Side-chain substitutions in a minibinder against a Thalassospira DUF883 protein

The target is a DUF883 domain-containing protein from Thalassospira, and the sequence used here may be just one domain of it. The site is a helical surface that mixes aliphatic side chains with a tyrosine and several polar or charged residues.

Target sequence: MSNLDKLIEQSKKAYVEIATAYDEADINQKMVLSDSVQKAQSTLVALQTANLAQSVTVTDADLAEMSRLRAKINNAAELQSAITGIIGLISKFLV

Starting minibinder, 91 residues: NLSKEEIEKFLNYLIKVSLEFIFNLLKVLFGEKGEEIYENEIKKYYGELYIKFSKLIEKAIKEGGKKEYIEAYLEALDTAVEIVKEIKKKQ

Computed backbone of the complex, before any changes:
Amino acid sequence: MSNLDKLIEQSKKAYVEIATAYDEADINQKMVLSDSVQKAQSTLVALQTANLAQSVTVTDADLAEMSRLRAKINNAAELQSAITGIIGLISKFLV
Amino acid sequence: NLSKEEIEKFLNYLIKVSLEFIFNLLKVLFGEKGEEIYENEIKKYYGELYIKFSKLIEKAIKEGGKKEYIEAYLEALDTAVEIVKEIKKKQ
């Protein structure tokens, strides 16, 4: 399994965690997070597209950073930062 | 506790997610030829999508969590990728 395949699997798990946390958030926080959650969804779709269309090199450090960002999703105070970080990490591979 | 109408709506949604992603992926891979490839190949997969997503929804209803609905969406995306890979091999 390539590191890109591993990143896609980690990104899918991250999205489940993000969407679950969003669903549990109160209305004020939902309003703040809504755009970021939608961006996370579209970014995941773009990563799967990139996997089919072109070669992308994903390092072990990239996978470790995804794991670090995912750990923040469980903390409501860090949720928006975690979502933005995950989008940013994945976006490095979208050209 | 979804009604029959809600189940059918979600099933149609998952099929649409897969079909739209397949179309977009074929356009990315083959450019304008991707539309012709989609029209020529996609009908073969309608039954598979219907059966697969009906089973996913049945599982999600029985297990009762929003997590399972989110995972069904991701499975619709994965299914689209798998189908495009099959179509690409035939080209």

Helix 1 of the binder lies against target Val45, Gln48, Thr49 and Leu52. Helix 3 shares part of that patch and also reaches target Lys12, Tyr15, Val16, Ala19, Asp23 and Gln41. All structures and binding effects here are computed, and none has been tested experimentally. Each candidate is built on the best design so far, called the reference, and compared with it.

The first candidate carries Ile70Met in helix 3, where the isoleucine rests against target Tyr15, Val16 and Ala19. With this substitution, predicted affinity falls sharply. The binder cannot be placed reliably, so there are no new contacts to read. A longer side chain may simply not fit here.

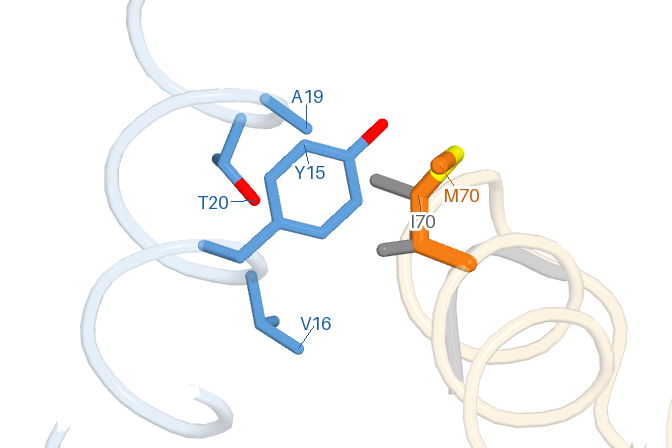
Ile70Met beside target Tyr15, Val16, Ala19 and Thr20, with the old side chain in gray, the new one in orange and target residues in blue. These views use one predicted model apiece and draw its polar contacts as dashes; the text goes by what most predictions agree on, which may be fewer bonds.

Lys66Gln replaces a helix 3 lysine that forms a salt bridge with target Asp23. Versus the reference, this candidate is predicted to bind worse. Glutamine still touches Asp23 but has no charge to pair with it, and binder Tyr73 loses contact with target Tyr15. Either loss could contribute.

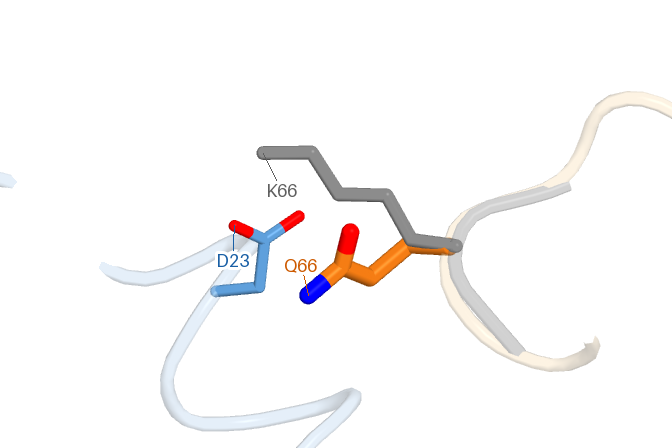
Lys66Gln next to target Asp23.

Tyr73Trp and Lys88Phe come together in helix 3. The tyrosine contacts target Tyr15 and hydrogen-bonds to Gln41, while the lysine has no consistent partner. After these substitutions, the binder is expected to hold the target more loosely. Tryptophan meets Tyr15, Gln41 and Val45 without the hydrogen bond, and Phe88 finds no lasting contact. The missing bond is a plausible cause, though the two changes cannot be separated.

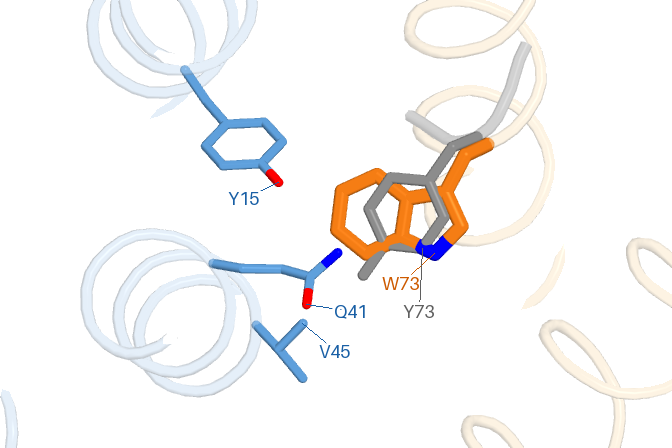
Tyr73Trp with target Tyr15, Gln41 and Val45.

Leu74Trp changes the helix 3 leucine lying against target Lys12. The calculations predict that it greatly weakens binding. No dependable bound arrangement emerges, perhaps because an indole ring in the middle of the interface keeps the helices apart.

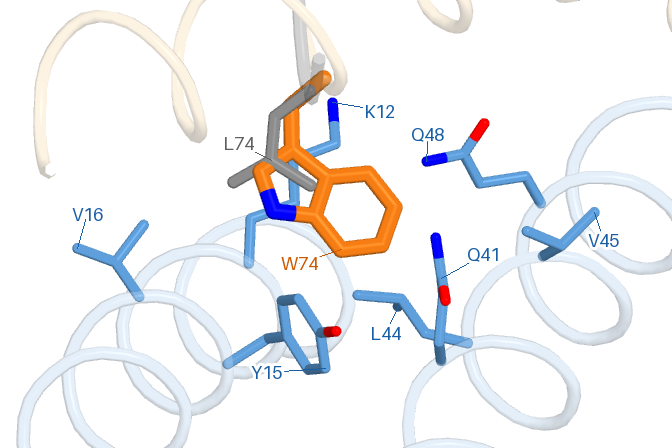
Leu74Trp among target residues including Lys12, Tyr15, Leu44 and Gln48.

Val28Ile and Leu29Val alter neighbours in helix 1, where the valine contacts target Thr49 and the leucine grazes Leu52 and Ala53. If the binder carries both, its affinity is expected to drop. Ile28 keeps Thr49, and binder Val29 and Val84 settle against target Leu52, while binder Tyr73 loses target Tyr15. This mixed picture offers no clear explanation and singles out neither substitution.

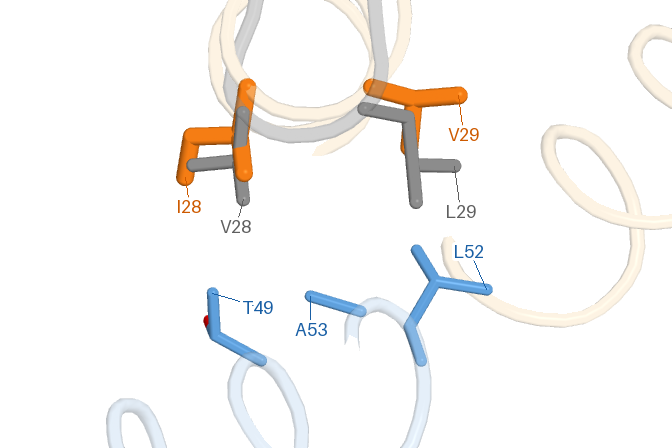
Val28Ile and Leu29Val facing target Thr49, Leu52 and Ala53.

Ile70Val shortens the side chain that sits on target Tyr15, Val16 and Ala19. Compared with the reference, it binds better in the model and is carried forward. Valine reaches the same residues, and the gain comes even though binder Lys66 loses its salt bridge to target Asp23. Together with the methionine result, this suggests a tight space that suits a compact, branched side chain.

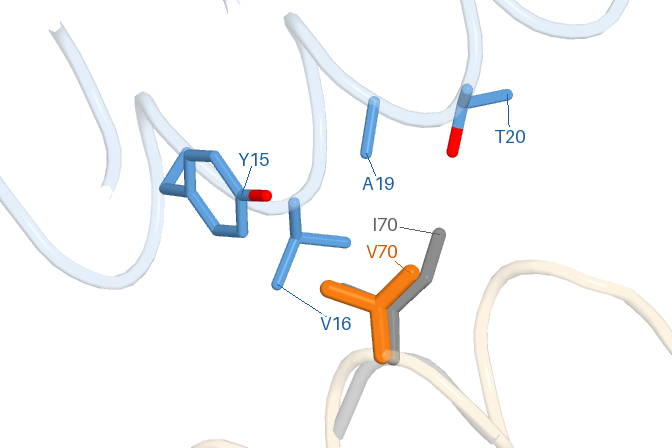
Ile70Val against target Tyr15, Val16, Ala19 and Thr20.

Leu77Met swaps the helix 3 leucine that covers target Val45. Afterward, the binder's predicted grip is far looser than that of the reference. Its position on the target becomes uncertain, so I can only infer that a flexible, unbranched chain is a poor stand-in for leucine's shape.

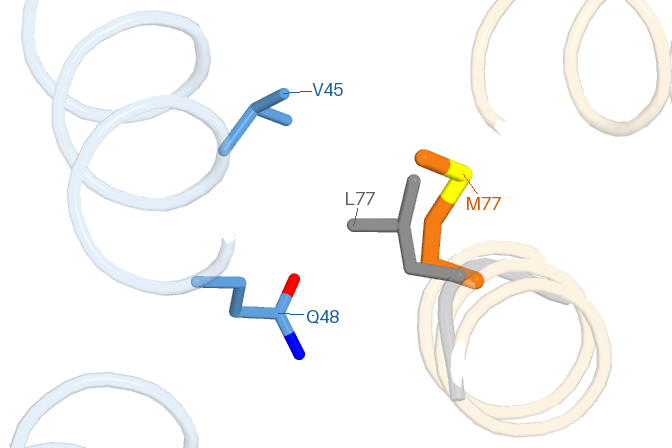
Leu77Met near target Val45 and Gln48.

Lys88Arg sits near the end of helix 3, where the lysine makes no persistent contact. It is computed to strengthen binding and joins the reference. Arginine hydrogen-bonds to the backbone of target Leu52, and binder Leu29 gains contact with target Ala53. The guanidinium group, with its long reach and multiple donors, may help secure this end of the interface.

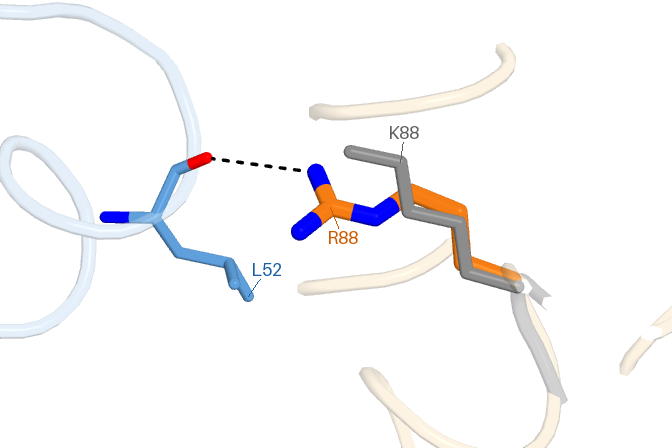
Lys88Arg beside target Leu52.

Phe21Tyr adds a hydroxyl to the helix 1 ring resting on target Val45 and Gln48. With it, predicted affinity holds about steady, and the reference is unchanged. Tyrosine stays on Val45 and hydrogen-bonds to the backbone of Val45 and Thr49 and to the Thr49 side chain, but gives up Gln48. The new bonds may only repay that loss and the cost of taking a hydroxyl out of water.

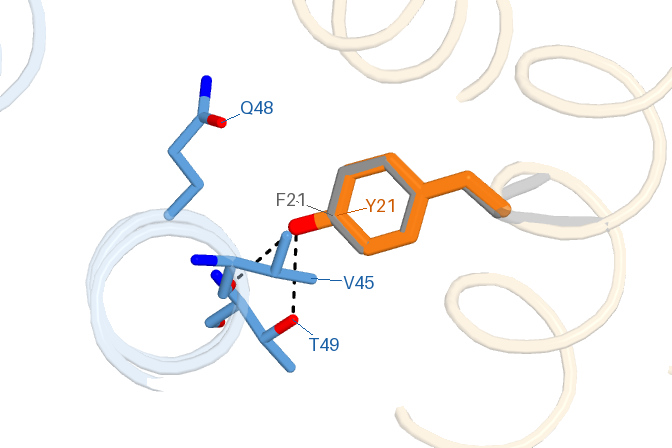
Phe21Tyr with target Val45, Gln48 and Thr49.

Tyr73Ala removes the ring that leans on target Gln41 and hydrogen-bonds to it. Against the reference, this candidate is predicted to bind far worse. Alanine keeps no steady hold on the target, and binder Phe21 and Leu29 lose target Gln48 and Ala53, respectively. Those losses on another helix suggest that the tyrosine helps seat the whole binder.

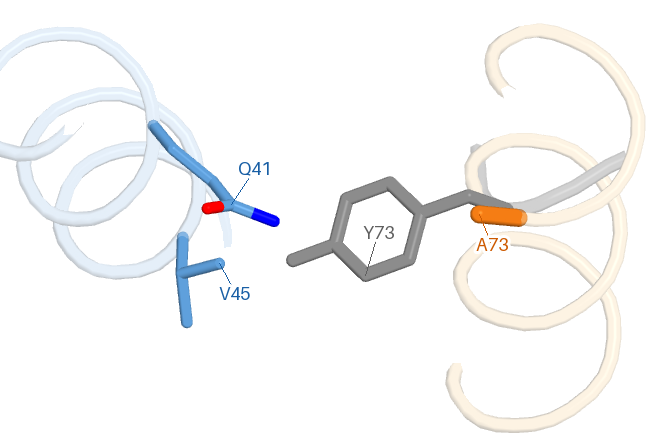
Tyr73Ala opposite target Gln41 and Val45.

Leu29Asn replaces a leucine that now nestles against target Leu52 and Ala53. After the change, the modelled binder holds on less tightly. Asparagine only brushes Leu52, probably because a shorter, polar amide is a poor partner for this nonpolar patch.

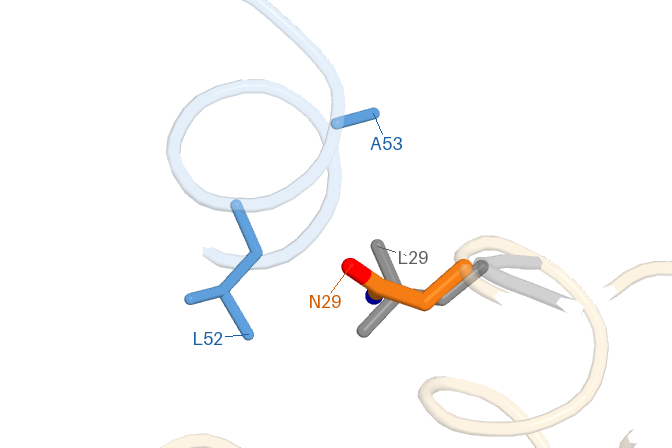
Leu29Asn by target Leu52 and Ala53.

Leu74Met returns to the leucine alongside target Lys12. The prediction is much weaker binding. Methionine actually touches more of the target, adding Tyr15 and Leu44, but binder Phe21 loses target Gln48 and binder Lys67 loses target Val16. Like tryptophan, it reaches farther than leucine and may disturb the surrounding fit, so extra local contacts are no guarantee of a gain.

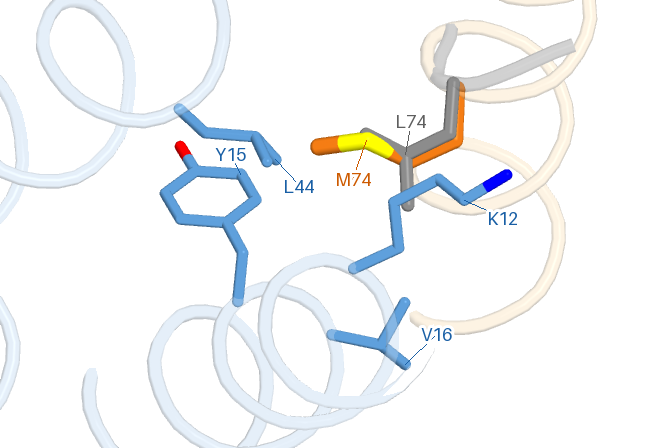
Leu74Met amid target Lys12, Tyr15, Val16 and Leu44.

Val81Ile enlarges a helix 3 residue that, in the current reference, just skims target Gln48. With isoleucine there, predicted affinity rises, and this becomes the reference. Ile81 makes fuller contact with Gln48, while binder Phe21 lets go of it. The added carbon likely fills a small gap beside the glutamine.

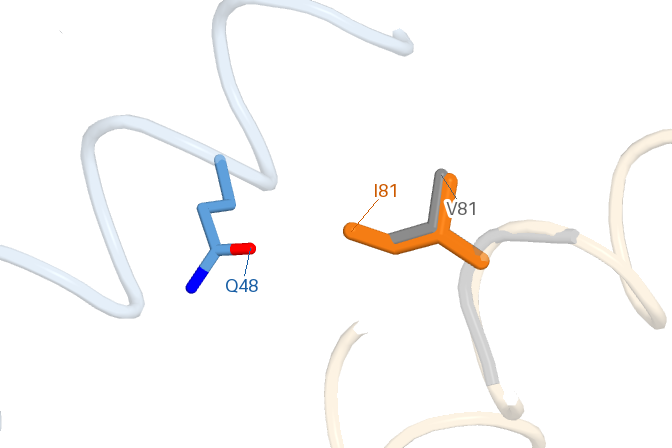
Val81Ile next to target Gln48.

Leu77Val and Asp78Glu change both the leucine on target Val45 and the adjacent aspartate, which forms a salt bridge with target Lys12. Relative to the reference, the pair is expected to bind much worse. There is no trustworthy complex to inspect. Shortening the hydrophobic side chain, lengthening the acidic one, or both could be responsible.

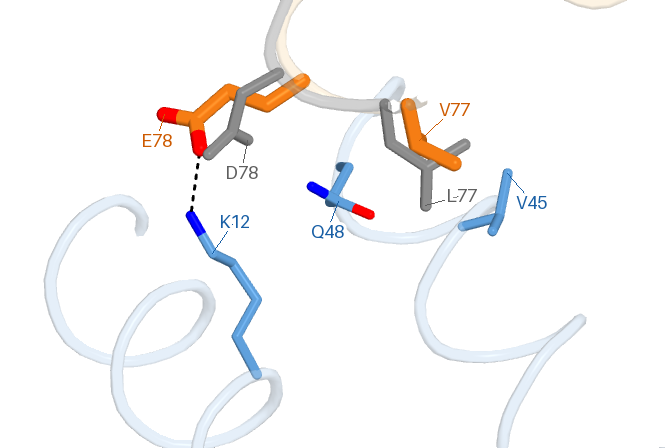
Leu77Val and Asp78Glu with target Lys12, Val45 and Gln48.

Phe23Tyr affects a helix 1 residue with no regular target contact. After it, the binder is predicted to hold on about as tightly as before, and the substitution is not kept. Tyrosine also stays out of the interface, which fits the outcome, although binder Arg88 loses its hydrogen bond to target Leu52.

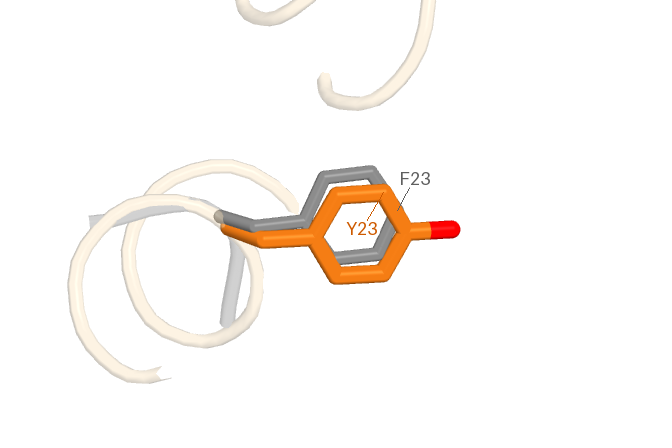
Phe23Tyr, with no target residue close enough to be drawn.

Val28Tyr puts an aromatic ring where valine meets target Thr49. The calculations point to weaker binding. Tyrosine retains Thr49 and adds Ala53, so the contacts alone do not explain the decline. The ring may be awkwardly large for this spot.

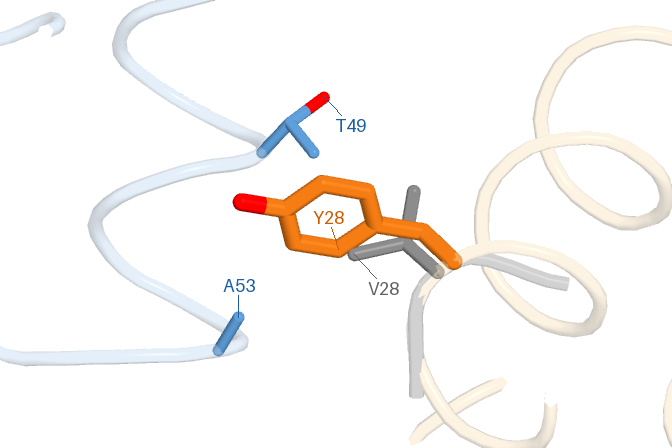
Val28Tyr near target Thr49 and Ala53.

Phe21Tyr now appears alongside Ile61Asn. At this stage the phenylalanine contacts only target Val45, and the isoleucine, in helix 2, has no stable target contact. When the binder carries both, its computed affinity goes up, and both are kept. Tyr21 again rests on Val45 and hydrogen-bonds to the Val45 and Thr49 backbone and the Thr49 side chain, while Asn61 stays off the target. The ring no longer has a Gln48 contact to give up, which may tip the balance, but an indirect effect of Asn61 is also possible.

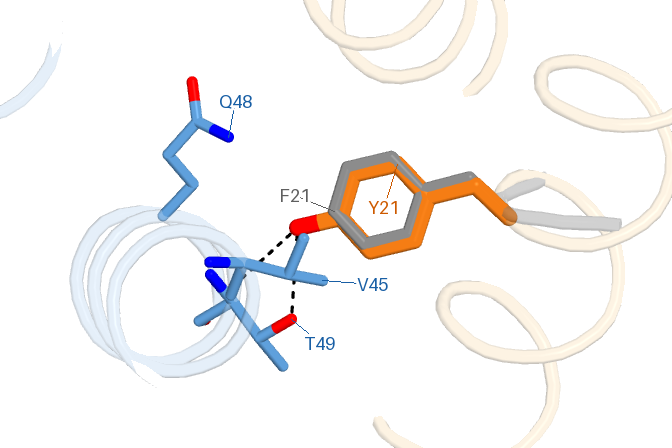
Phe21Tyr facing target Val45, Gln48 and Thr49.

Asp78Trp replaces the aspartate paired with target Lys12. Versus the reference, predicted binding is far worse. The model finds no convincing way to seat the binder. Tryptophan cannot form the salt bridge and adds considerable bulk, and either could matter.

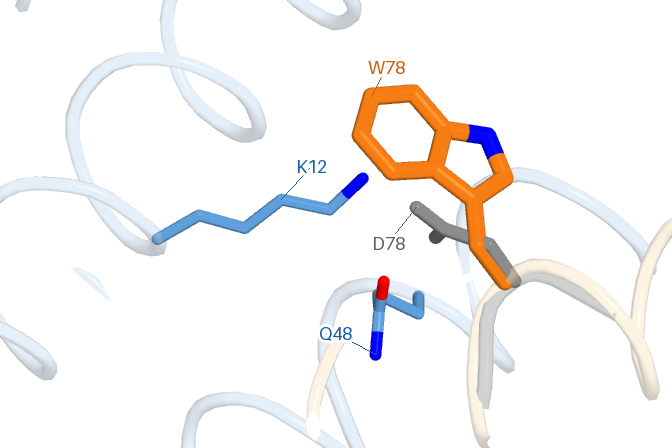
Asp78Trp laid onto the earlier design's pose, with target Lys12 and Gln48.

Leu77Asn puts an amide in place of the leucine on target Val45. With this substitution, the binder is expected to hold on more loosely than the reference does. Asparagine makes only glancing contact with Val45 and Gln48. Binder Asp78 gains a hydrogen bond to target Gln48, while binder Tyr21 loses its bond to the target Thr49 backbone. As with methionine, the likely cost is the loss of leucine's close hydrophobic fit.

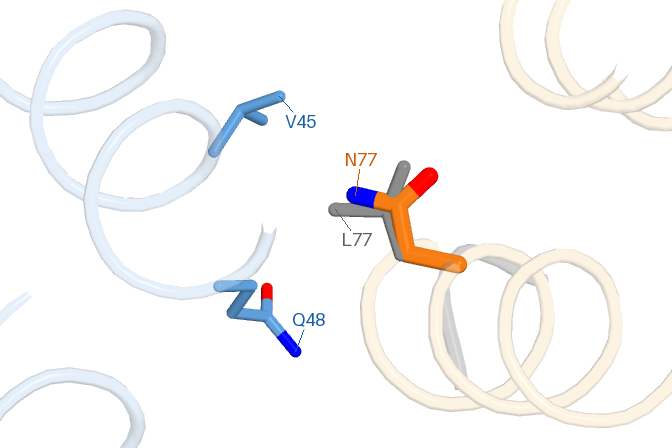
Leu77Asn beside target Val45 and Gln48.

The best design overall combines Phe21Tyr, Ile61Asn, Ile70Val, Val81Ile and Lys88Arg. It is predicted to bind far better than the starting design, and its interface is modelled with confidence.

Final sequence: NLSKEEIEKFLNYLIKVSLEYIFNLLKVLFGEKGEEIYENEIKKYYGELYIKFSKLIEKANKEGGKKEYVEAYLEALDTAIEIVKEIRKKQ

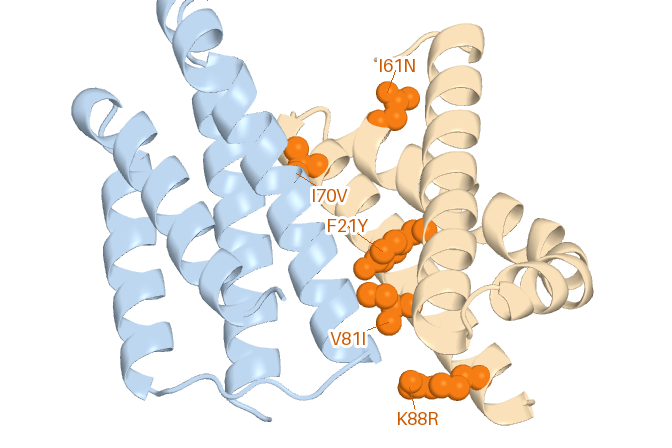
The whole final complex, with the target in pale blue, the binder in pale orange and the side chains that differ from the start as orange spheres.

For this target, the predictions favor closely sized, branched hydrophobic residues along binder helix 3: valine at 70 against target Tyr15, Val16 and Ala19, leucine at 74 against Lys12, leucine at 77 against Val45, and isoleucine at 81 against Gln48. Around these they favor specific polar partners, namely tyrosine at 73 for target Gln41, aspartate at 78 for Lys12, lysine at 66 near Asp23, and arginine at 88 for the Leu52 backbone.

On binder helix 1, the favored design keeps aliphatic Leu25, Val28 and Leu29 over the patch formed by target Thr49, Leu52 and Ala53. An aromatic ring at 21 covers target Val45, and tyrosine there adds hydrogen bonds, though its predicted gain appears only together with Ile61Asn in a binder already carrying Ile81. The predictions argue against methionine at 70, 74 or 77, large rings at 28, 74 or 78, asparagine at 29 or 77, and removing the ring at 73.